Mutations in a minibinder designed against a thiosulfate sulfurtransferase

The target is a thiosulfate sulfurtransferase from Pseudomonadota, or possibly one domain of it, with the sequence MTEKGSRIPDEDPQAILDRARQRAREKGKDFTGEMTPEEAYAVLEKLPNAQLVDVRTQAERDFVGYPALGTHVEWETYPGMEYNPDFPAQLQSEVGTDTSQVLVFMCRSGGRSGKAAEAMARQGYAETYNLLQGFEGDKDEQGHRGKQGGWKAAGLPWEQK

The starting design is a 63-residue minibinder with the sequence MSEEDKRIKNAVDFALKQSDEDEGLDEITKKNLLKKLEKVAKNFPDEKTRKQARELIKKLKAQ

Here is the predicted structure of the unmutated complex.
């Protein structure tokens, strides 16, 4: 792959978190904040108590890859794409019980991860963030993904095995 | 069937069902996936999954 492809913010991670909180407040979200992939990467690099949580199915990770950092807890399972009722317990097992840590949830394009962030806010986690654009981004006017944002289009570290 | 085989079977099934929605795989993702799918198409124990892999290979090459 060619090179570092994105403009990662070089700023205090608290400024990033404040901006993310403002976005969620303006949109009336029931979780702490929303951030772009570049902002999330800056926070994850700079804050030791921050975790990226991929909530996609394992089939999606196998099909299109996954971030090179963070952990994985399925919000919905395949086959069926049904809600995973064990999600809160599995998340707690992966990230621990410290409800003050920064949790950044990621899915394909931001939908499931918003629901996960909201659910964990209701469980008492104080710092739940949705990754805008997700791993693959949203479809453009021609129905193509990967061109209008997302972790991969931002050039952030990812793997495909 | 091993757990790894179940995972591969689910991944191929998922990918084939989603192929009509996903037109924009990058070239590196597509190349890696095709390499893995060709092994599945040739050697995977389950005949249905082999057929699904062949169909997905055809769709990806046509993108």
């Amino acid at each position: 792959m060619t090179e570092k492809g994105s403009r990662i913010p070089d700023e205090d991670p608290q400024a990033i978190l404040d901006r993310a909180r403002q976005r969620a407040r303006e949109k009336g979200k029931d979780f702490t904040g929303e951030m772009t992939p570049e902002e999330a990467y800056a926070v994850l690099e700079k804050l030791p108590n921050a975790q990226l949580v991929d909530v996609r199915t394992q089939a999606e990770r196998d099909f299109v890859g996954y971030p090179a950092l963070g952990t994985h807890v399925e919000w919905e399972t395949y086959p069926g794409m049904e809600y995973n009722p064990d999600f809160p317990a599995q998340l707690q097992s992966e990230v621990g019980t410290d409800t003050s840590q920064v949790l950044v949830f990621m899915c394909r394009s931001g939908g499931r991860s918003g629901k996960a962030a909201e659910a964990m806010a209701r469980q008492g986690y104080a710092e739940t963030y949705n990754l805008l654009q997700g791993f693959e981004g949203d479809k453009d006017e021609q129905g193509h993904r990967g061109k209008q944002g997302g972790w991969k289009a931002a050039g952030l570290p990812w793997e495909q095995k | 069937m091993s757990e790894e085989d179940k995972r591969i079977k689910n991944a191929v099934d998922f990918a084939l069902k989603q192929s009509d929605e996903d037109e924009g795989l990058d070239e590196i993702t597509k190349k890696n996936l095709l390499k893995k799918l060709e092994k599945v198409a040739k050697n995977f124990p389950d005949e249905k999954t082999r057929k699904q892999a062949r169909e997905l290979i055809k769709k990806l090459k046509a993108q």

The site spans a helical stretch of the target from Gln58 to Val64, loops bearing Tyr78 and Arg108, and a C-terminal region including Lys152, Gln160 and Lys161. The binder meets it with two helices and the loop between them. All structures and binding effects described here are computed, not measured. Each variant is compared with the parent, the best design up to that point.

The first variant carries T29S, which is predicted to diminish binding. In the parent, Thr29 on binder helix 2 lies against target Val64 and hydrogen-bonds to Lys152. Serine keeps the hydroxyl but lacks the methyl group, so some packing may be lost. The variant has no reliably modelled binding mode, which leaves that explanation untested. The starting design remains the parent.

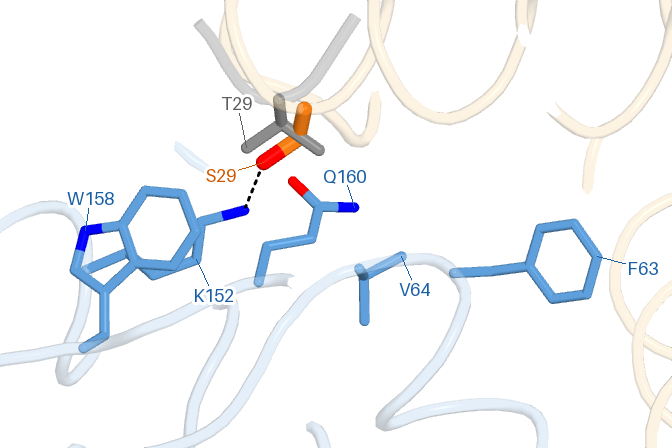
T29S near target Phe63, Val64, Lys152, Trp158 and Gln160, with the old side chain in gray, the new one in orange and target residues in blue. Dashes in these pictures mark polar contacts in a single prediction; only those that persist from model to model count as bonds in the text.

Should the binder carry F14H + E23Y, its predicted affinity holds roughly steady. Phe14 on binder helix 1 rests against target Ala59, Glu60, Phe63 and Tyr78. Histidine keeps these neighbours except Phe63 and adds a hydrogen bond to Thr57. In the binder loop, Glu23 only grazes target His144, and Tyr23 likewise grazes Gly143. Elsewhere, binder Ala11 reaches target Ala59 and binder Asp22 pairs with target Lys139. The gains may offset the lost aromatic contact, and neither mutation is kept.

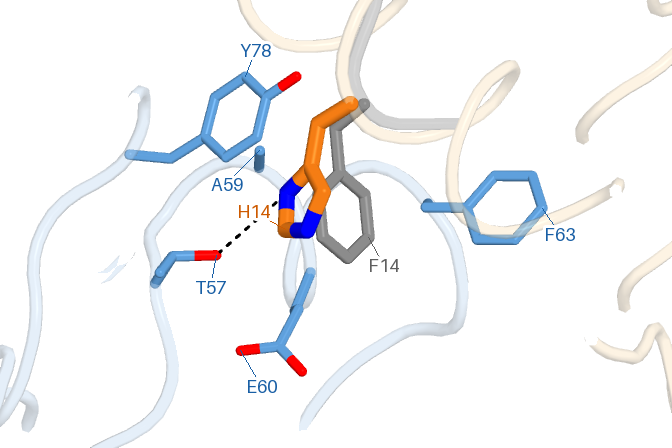
F14H beside target Thr57, Ala59, Glu60, Phe63 and Tyr78.

Q18A + L33T is expected to leave the complex about as stable as before. Gln18 on binder helix 1 is only marginally in contact with target Arg108, and alanine has no consistent partner. On helix 2, Thr33 still lies against target Phe63, as Leu33 does, and adds hydrogen bonds to the Phe63 backbone and to Gln160. These may compensate for its smaller nonpolar surface. The parent is unchanged.

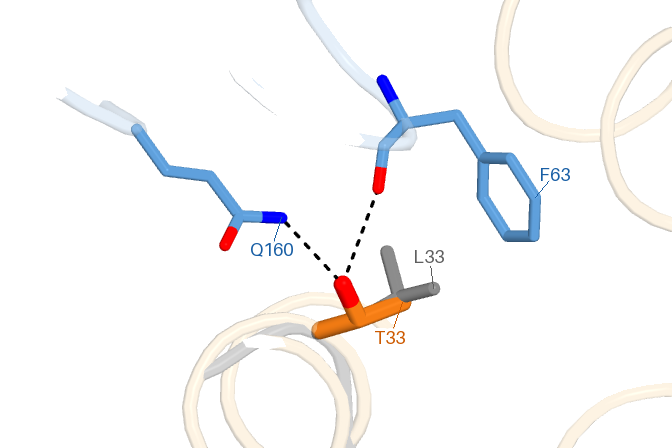
L33T beside target Phe63 and Gln160.

With A11L, predicted binding is greatly enhanced. Ala11 on binder helix 1 scarcely reaches target Ala59 and Asp62, whereas leucine packs against Asp62 and Phe63. Binder Gln18 also settles onto Phe63, although binder Lys36 stops packing against target Lys161. The larger nonpolar side chain probably fills space that alanine leaves open beside the Phe63 ring. This variant becomes the parent.

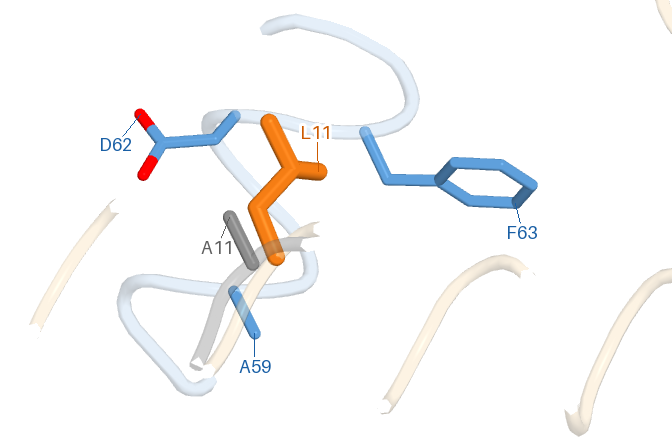
A11L beside target Ala59, Asp62 and Phe63.

Should the binder carry R7Q + L11M, its affinity is predicted to fall sharply. Arg7 on binder helix 1 lies along target Gln58 and Asp62 and forms a salt bridge with the latter, which neutral glutamine cannot do. Methionine replaces the branched leucine against target Asp62 and Phe63 with a more flexible chain. The variant cannot be placed on the target with confidence, and the two effects cannot be separated. Both mutations are dropped.

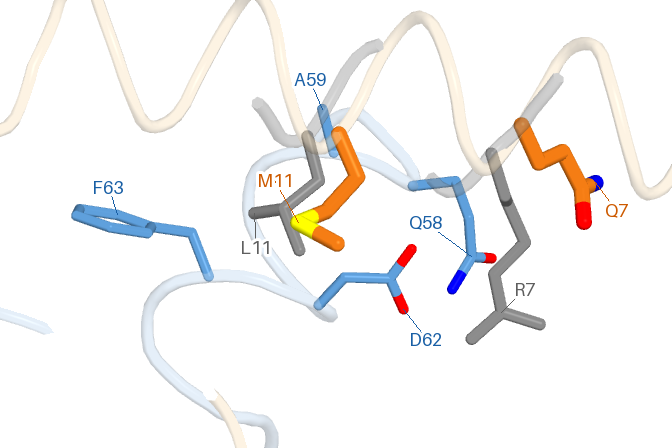
R7Q + L11M near target Gln58, Ala59, Asp62 and Phe63.

R7Q + Q18D is expected to weaken the complex severely. The binder again gives up the charge that pairs with target Asp62, and a short, acidic aspartate replaces Gln18 against the nonpolar ring of target Phe63. No dependable bound structure emerges. The two variants sharing R7Q suggest that the salt bridge matters, but neither tests it alone. The parent stands.

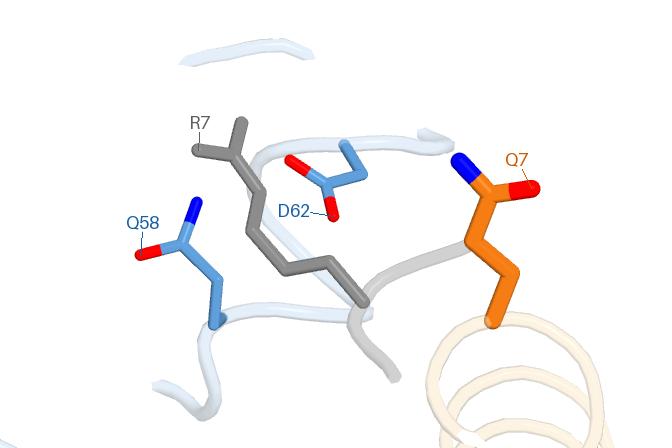
R7Q near target Gln58 and Asp62.

The next mutation is N10S, and predicted binding is greatly diminished by it. Asn10 on binder helix 1 packs against target Tyr78. Serine is also polar but shorter, and may be unable to cover the ring. This remains an inference, because the variant's position on the target is uncertain. Asn10 is retained.

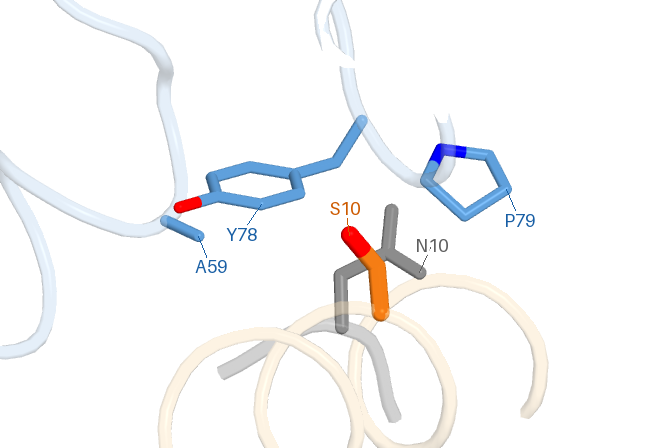
N10S near target Ala59, Tyr78 and Pro79.

If the binder carries A15G + T29S, its predicted affinity rises. Ala15 on binder helix 1 packs against target Phe63, which glycine only brushes. Ser29 keeps the hydrogen bond to target Lys152 and the backbone hydrogen bond to Gln160, and trades packing on Val64 for a hydrogen bond to the Val64 backbone. Binder Glu23 also comes to rest against target Lys139.

T29S alone is unfavorable in the starting design, so its effect may depend on Gly15 or Leu11, or the gain may come from glycine. Trimming side chains could let the helices seat differently around target Phe63, but neither mutation can be credited separately. Both pass into the new parent.

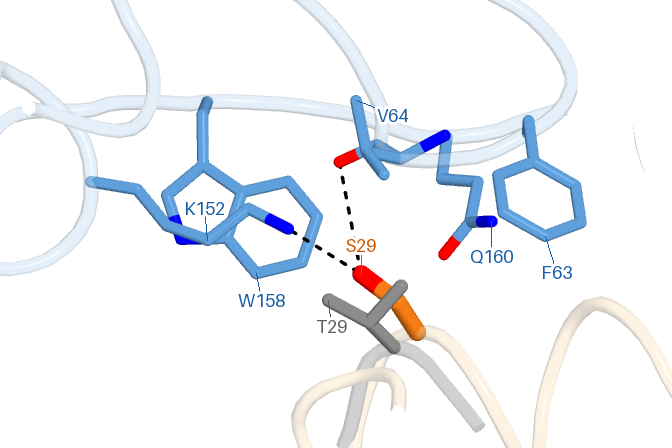
T29S beside target Phe63, Val64, Lys152, Trp158 and Gln160.

D22N is expected to strengthen the complex. In the current parent, Asp22 in the binder loop has no persistent contact with the target, and neither does its replacement, so direct contacts do not explain the gain. Binder Gln18 acquires a hydrogen bond to target Arg108, while binder Glu23 no longer packs against Lys139. Removing a negative charge from this acidic loop may help its neighbours rearrange. The mutation is carried forward.

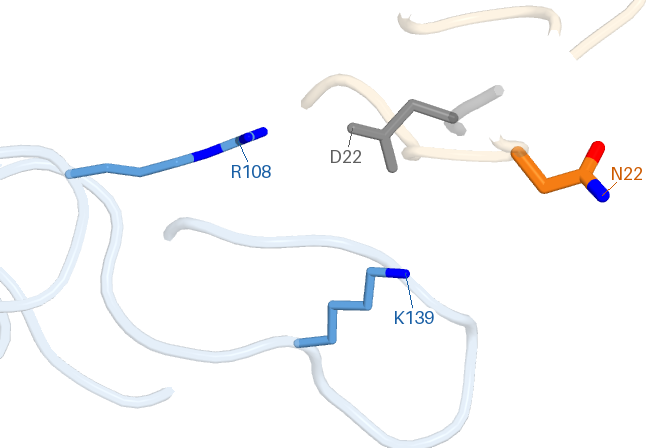
D22N near target Arg108 and Lys139.

With E23V, modelled binding is diminished. In the parent, Glu23 in the binder loop now forms salt bridges with target Arg108, Lys139 and Arg145. Valine has neither the charge nor the reach for this basic patch and only skims His144. The hydrogen bond from binder Gln18 to Arg108 also disappears. Lost charge pairing is the likely cause. The earlier tolerance of tyrosine here, alongside F14H, occurs in a design where Glu23 lacks these salt bridges. Glu23 stays.

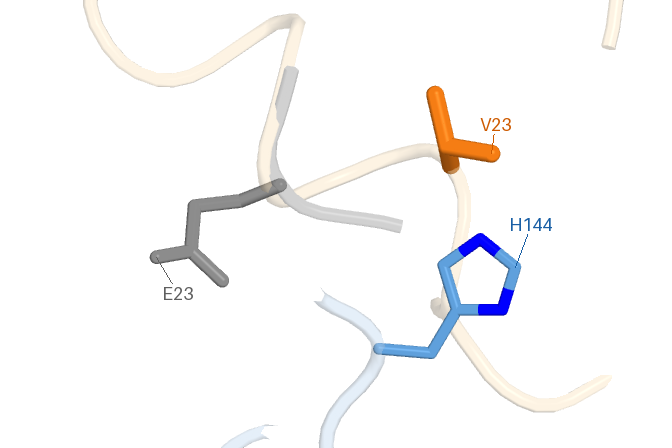
E23V near target His144, with the old binder superimposed on the new pose.

Should the binder carry L25F, its affinity is predicted to fall. Leu25 in the binder loop packs against target Phe63 and Val64. Phenylalanine touches the same residues, and binder Ser29 gains packing on Val64, so the contacts do not account for the decline. A rigid, flat ring may suit this space less well than leucine does. The parent is kept.

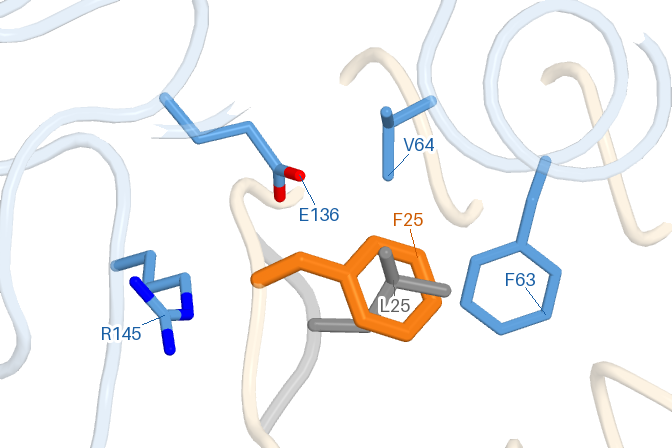
L25F near target Phe63, Val64, Glu136 and Arg145.

D26S is expected to weaken the complex substantially. Asp26 in the binder loop forms a salt bridge with target Lys152, whereas serine makes only a glancing contact with Trp158. The losses extend further: binder Gln18 leaves target Phe63, Glu23 loses its salt bridge to Lys139, and Ser29 loses its backbone hydrogen bond to Gln160. The Asp26 charge pair therefore appears to position the loop and the helices beside it. The mutation is discarded.

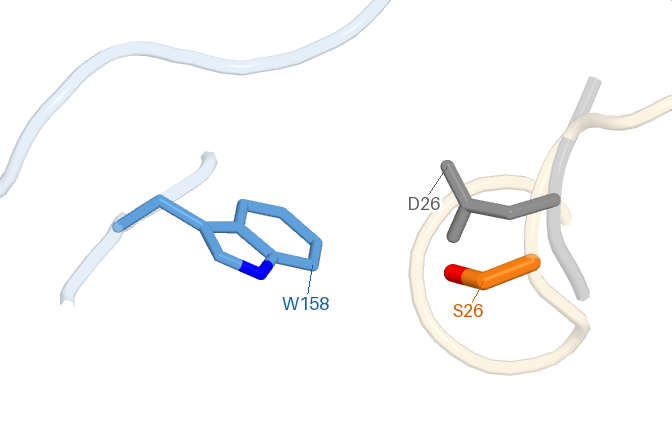
D26S near target Trp158, with the old binder superimposed on the new pose.

The next variant carries L33F, and predicted binding is diminished by it. Leucine and phenylalanine at this position on binder helix 2 both pack against target Phe63, so the contacts offer no clear explanation. The smaller threonine is tolerated alongside Q18A in the starting design, which suggests that extra bulk may be the difficulty. Leu33 is retained.

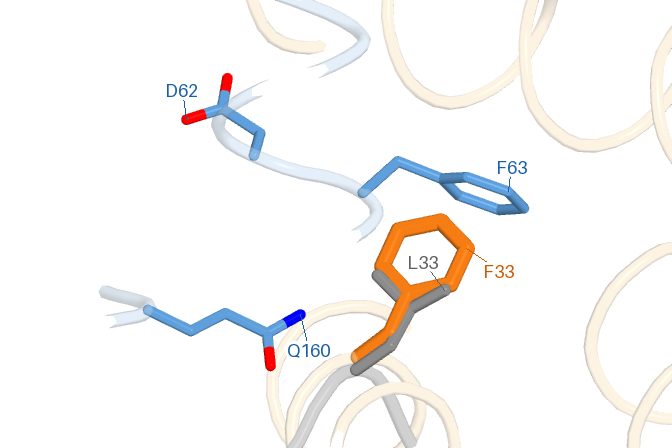
L33F near target Asp62, Phe63 and Gln160.

If the binder carries L11N, its predicted affinity drops steeply. Asparagine stays against target Asp62 and hydrogen-bonds to it, but gives up leucine's contact with Phe63. Hydrogen bonds are also lost between binder Asn10 and the backbone of target Tyr78, and between the backbone of binder Ser29 and target Gln160. Taken with A11L, this suggests that position 11 needs nonpolar bulk that reaches Phe63, for which a new polar contact is a poor substitute. Leu11 stays.

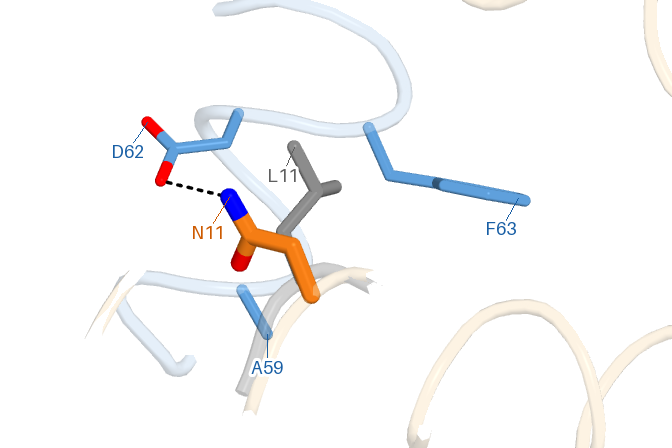
L11N beside target Ala59, Asp62 and Phe63.

K17F is expected to weaken the complex. Lys17 on binder helix 1 lies at the margin of target Tyr78, and phenylalanine engages it no more closely. The only contact gained is packing between binder Glu23 and target Lys139, which does not explain the result. The mutation may simply exchange a well-solvated charge for an exposed nonpolar ring. It is not carried forward.

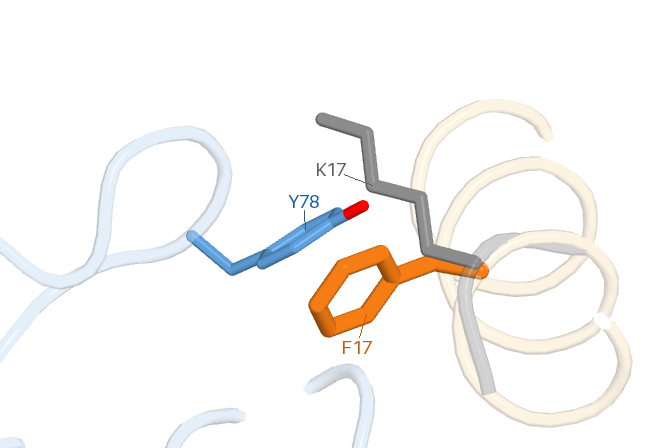
K17F near target Tyr78.

With L25Y + N32Y, predicted binding is greatly diminished. Tyr25 in the binder loop keeps leucine's contacts with target Phe63 and Val64. On helix 2, Tyr32 still packs against target Gln160 but lacks the hydrogen bond that Asn32 makes to it. Binder Gln18 also leaves Phe63 and Ser29 loses its backbone hydrogen bond to Gln160, while Glu23 gains packing on Lys139. The result fits the poor showing of a ring at position 25 in L25F, although either tyrosine could contribute. The parent is unchanged.

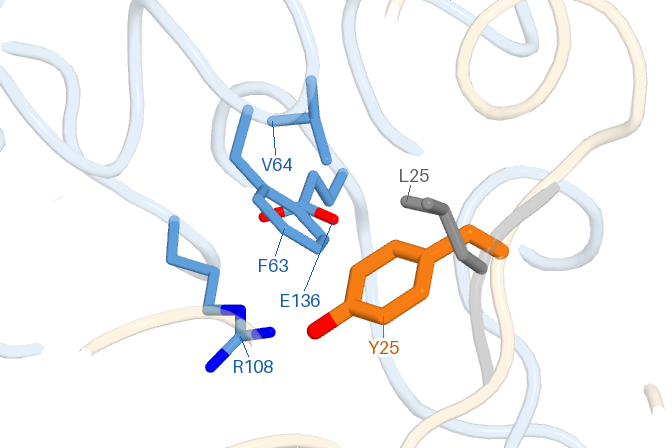
L25Y near target Phe63, Val64, Arg108 and Glu136.

The best design overall carries A11L + A15G + D22N + T29S. It is predicted to bind far more strongly than the starting design, and its interface is modelled with confidence. Its sequence is MSEEDKRIKNLVDFGLKQSDENEGLDEISKKNLLKKLEKVAKNFPDEKTRKQARELIKKLKAQ

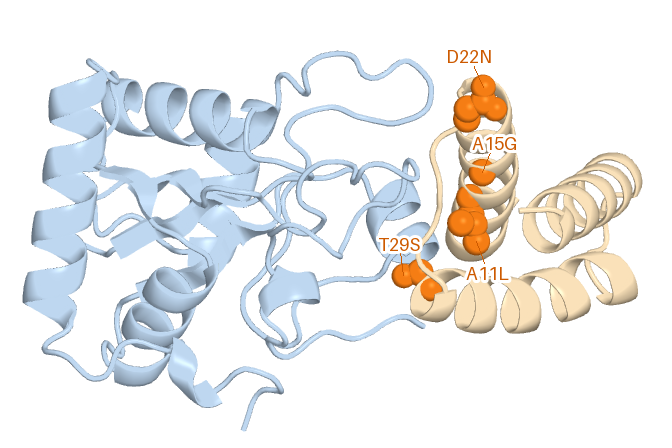
The whole final complex, with the target in pale blue, the binder in pale orange and side chains that differ from the starting design as orange spheres.

The predictions favor a binder that surrounds target Phe63 with well-fitted side chains, here Leu11, Phe14, Gln18, Leu25 and Leu33. Position 11 gives the clearest preference, for leucine over small or polar residues. At target Tyr78, asparagine is favored at binder position 10, with Asp13 and Phe14 alongside. Around this core, the predictions favor complementary charges on the binder: Glu23 facing Arg108, Lys139 and Arg145, Asp26 facing Lys152, and probably Arg7 facing Asp62. Neutral asparagine is preferred to aspartate at position 22, and Gly15 and Ser29 are supported only as a pair. Ser29 and Asn32 supply hydrogen bonds to the target's C-terminal region. The changes to avoid, on these predictions, are removing the paired charges, shortening Asn10, making position 11 polar, and introducing aromatic rings at positions 17, 25 or 33.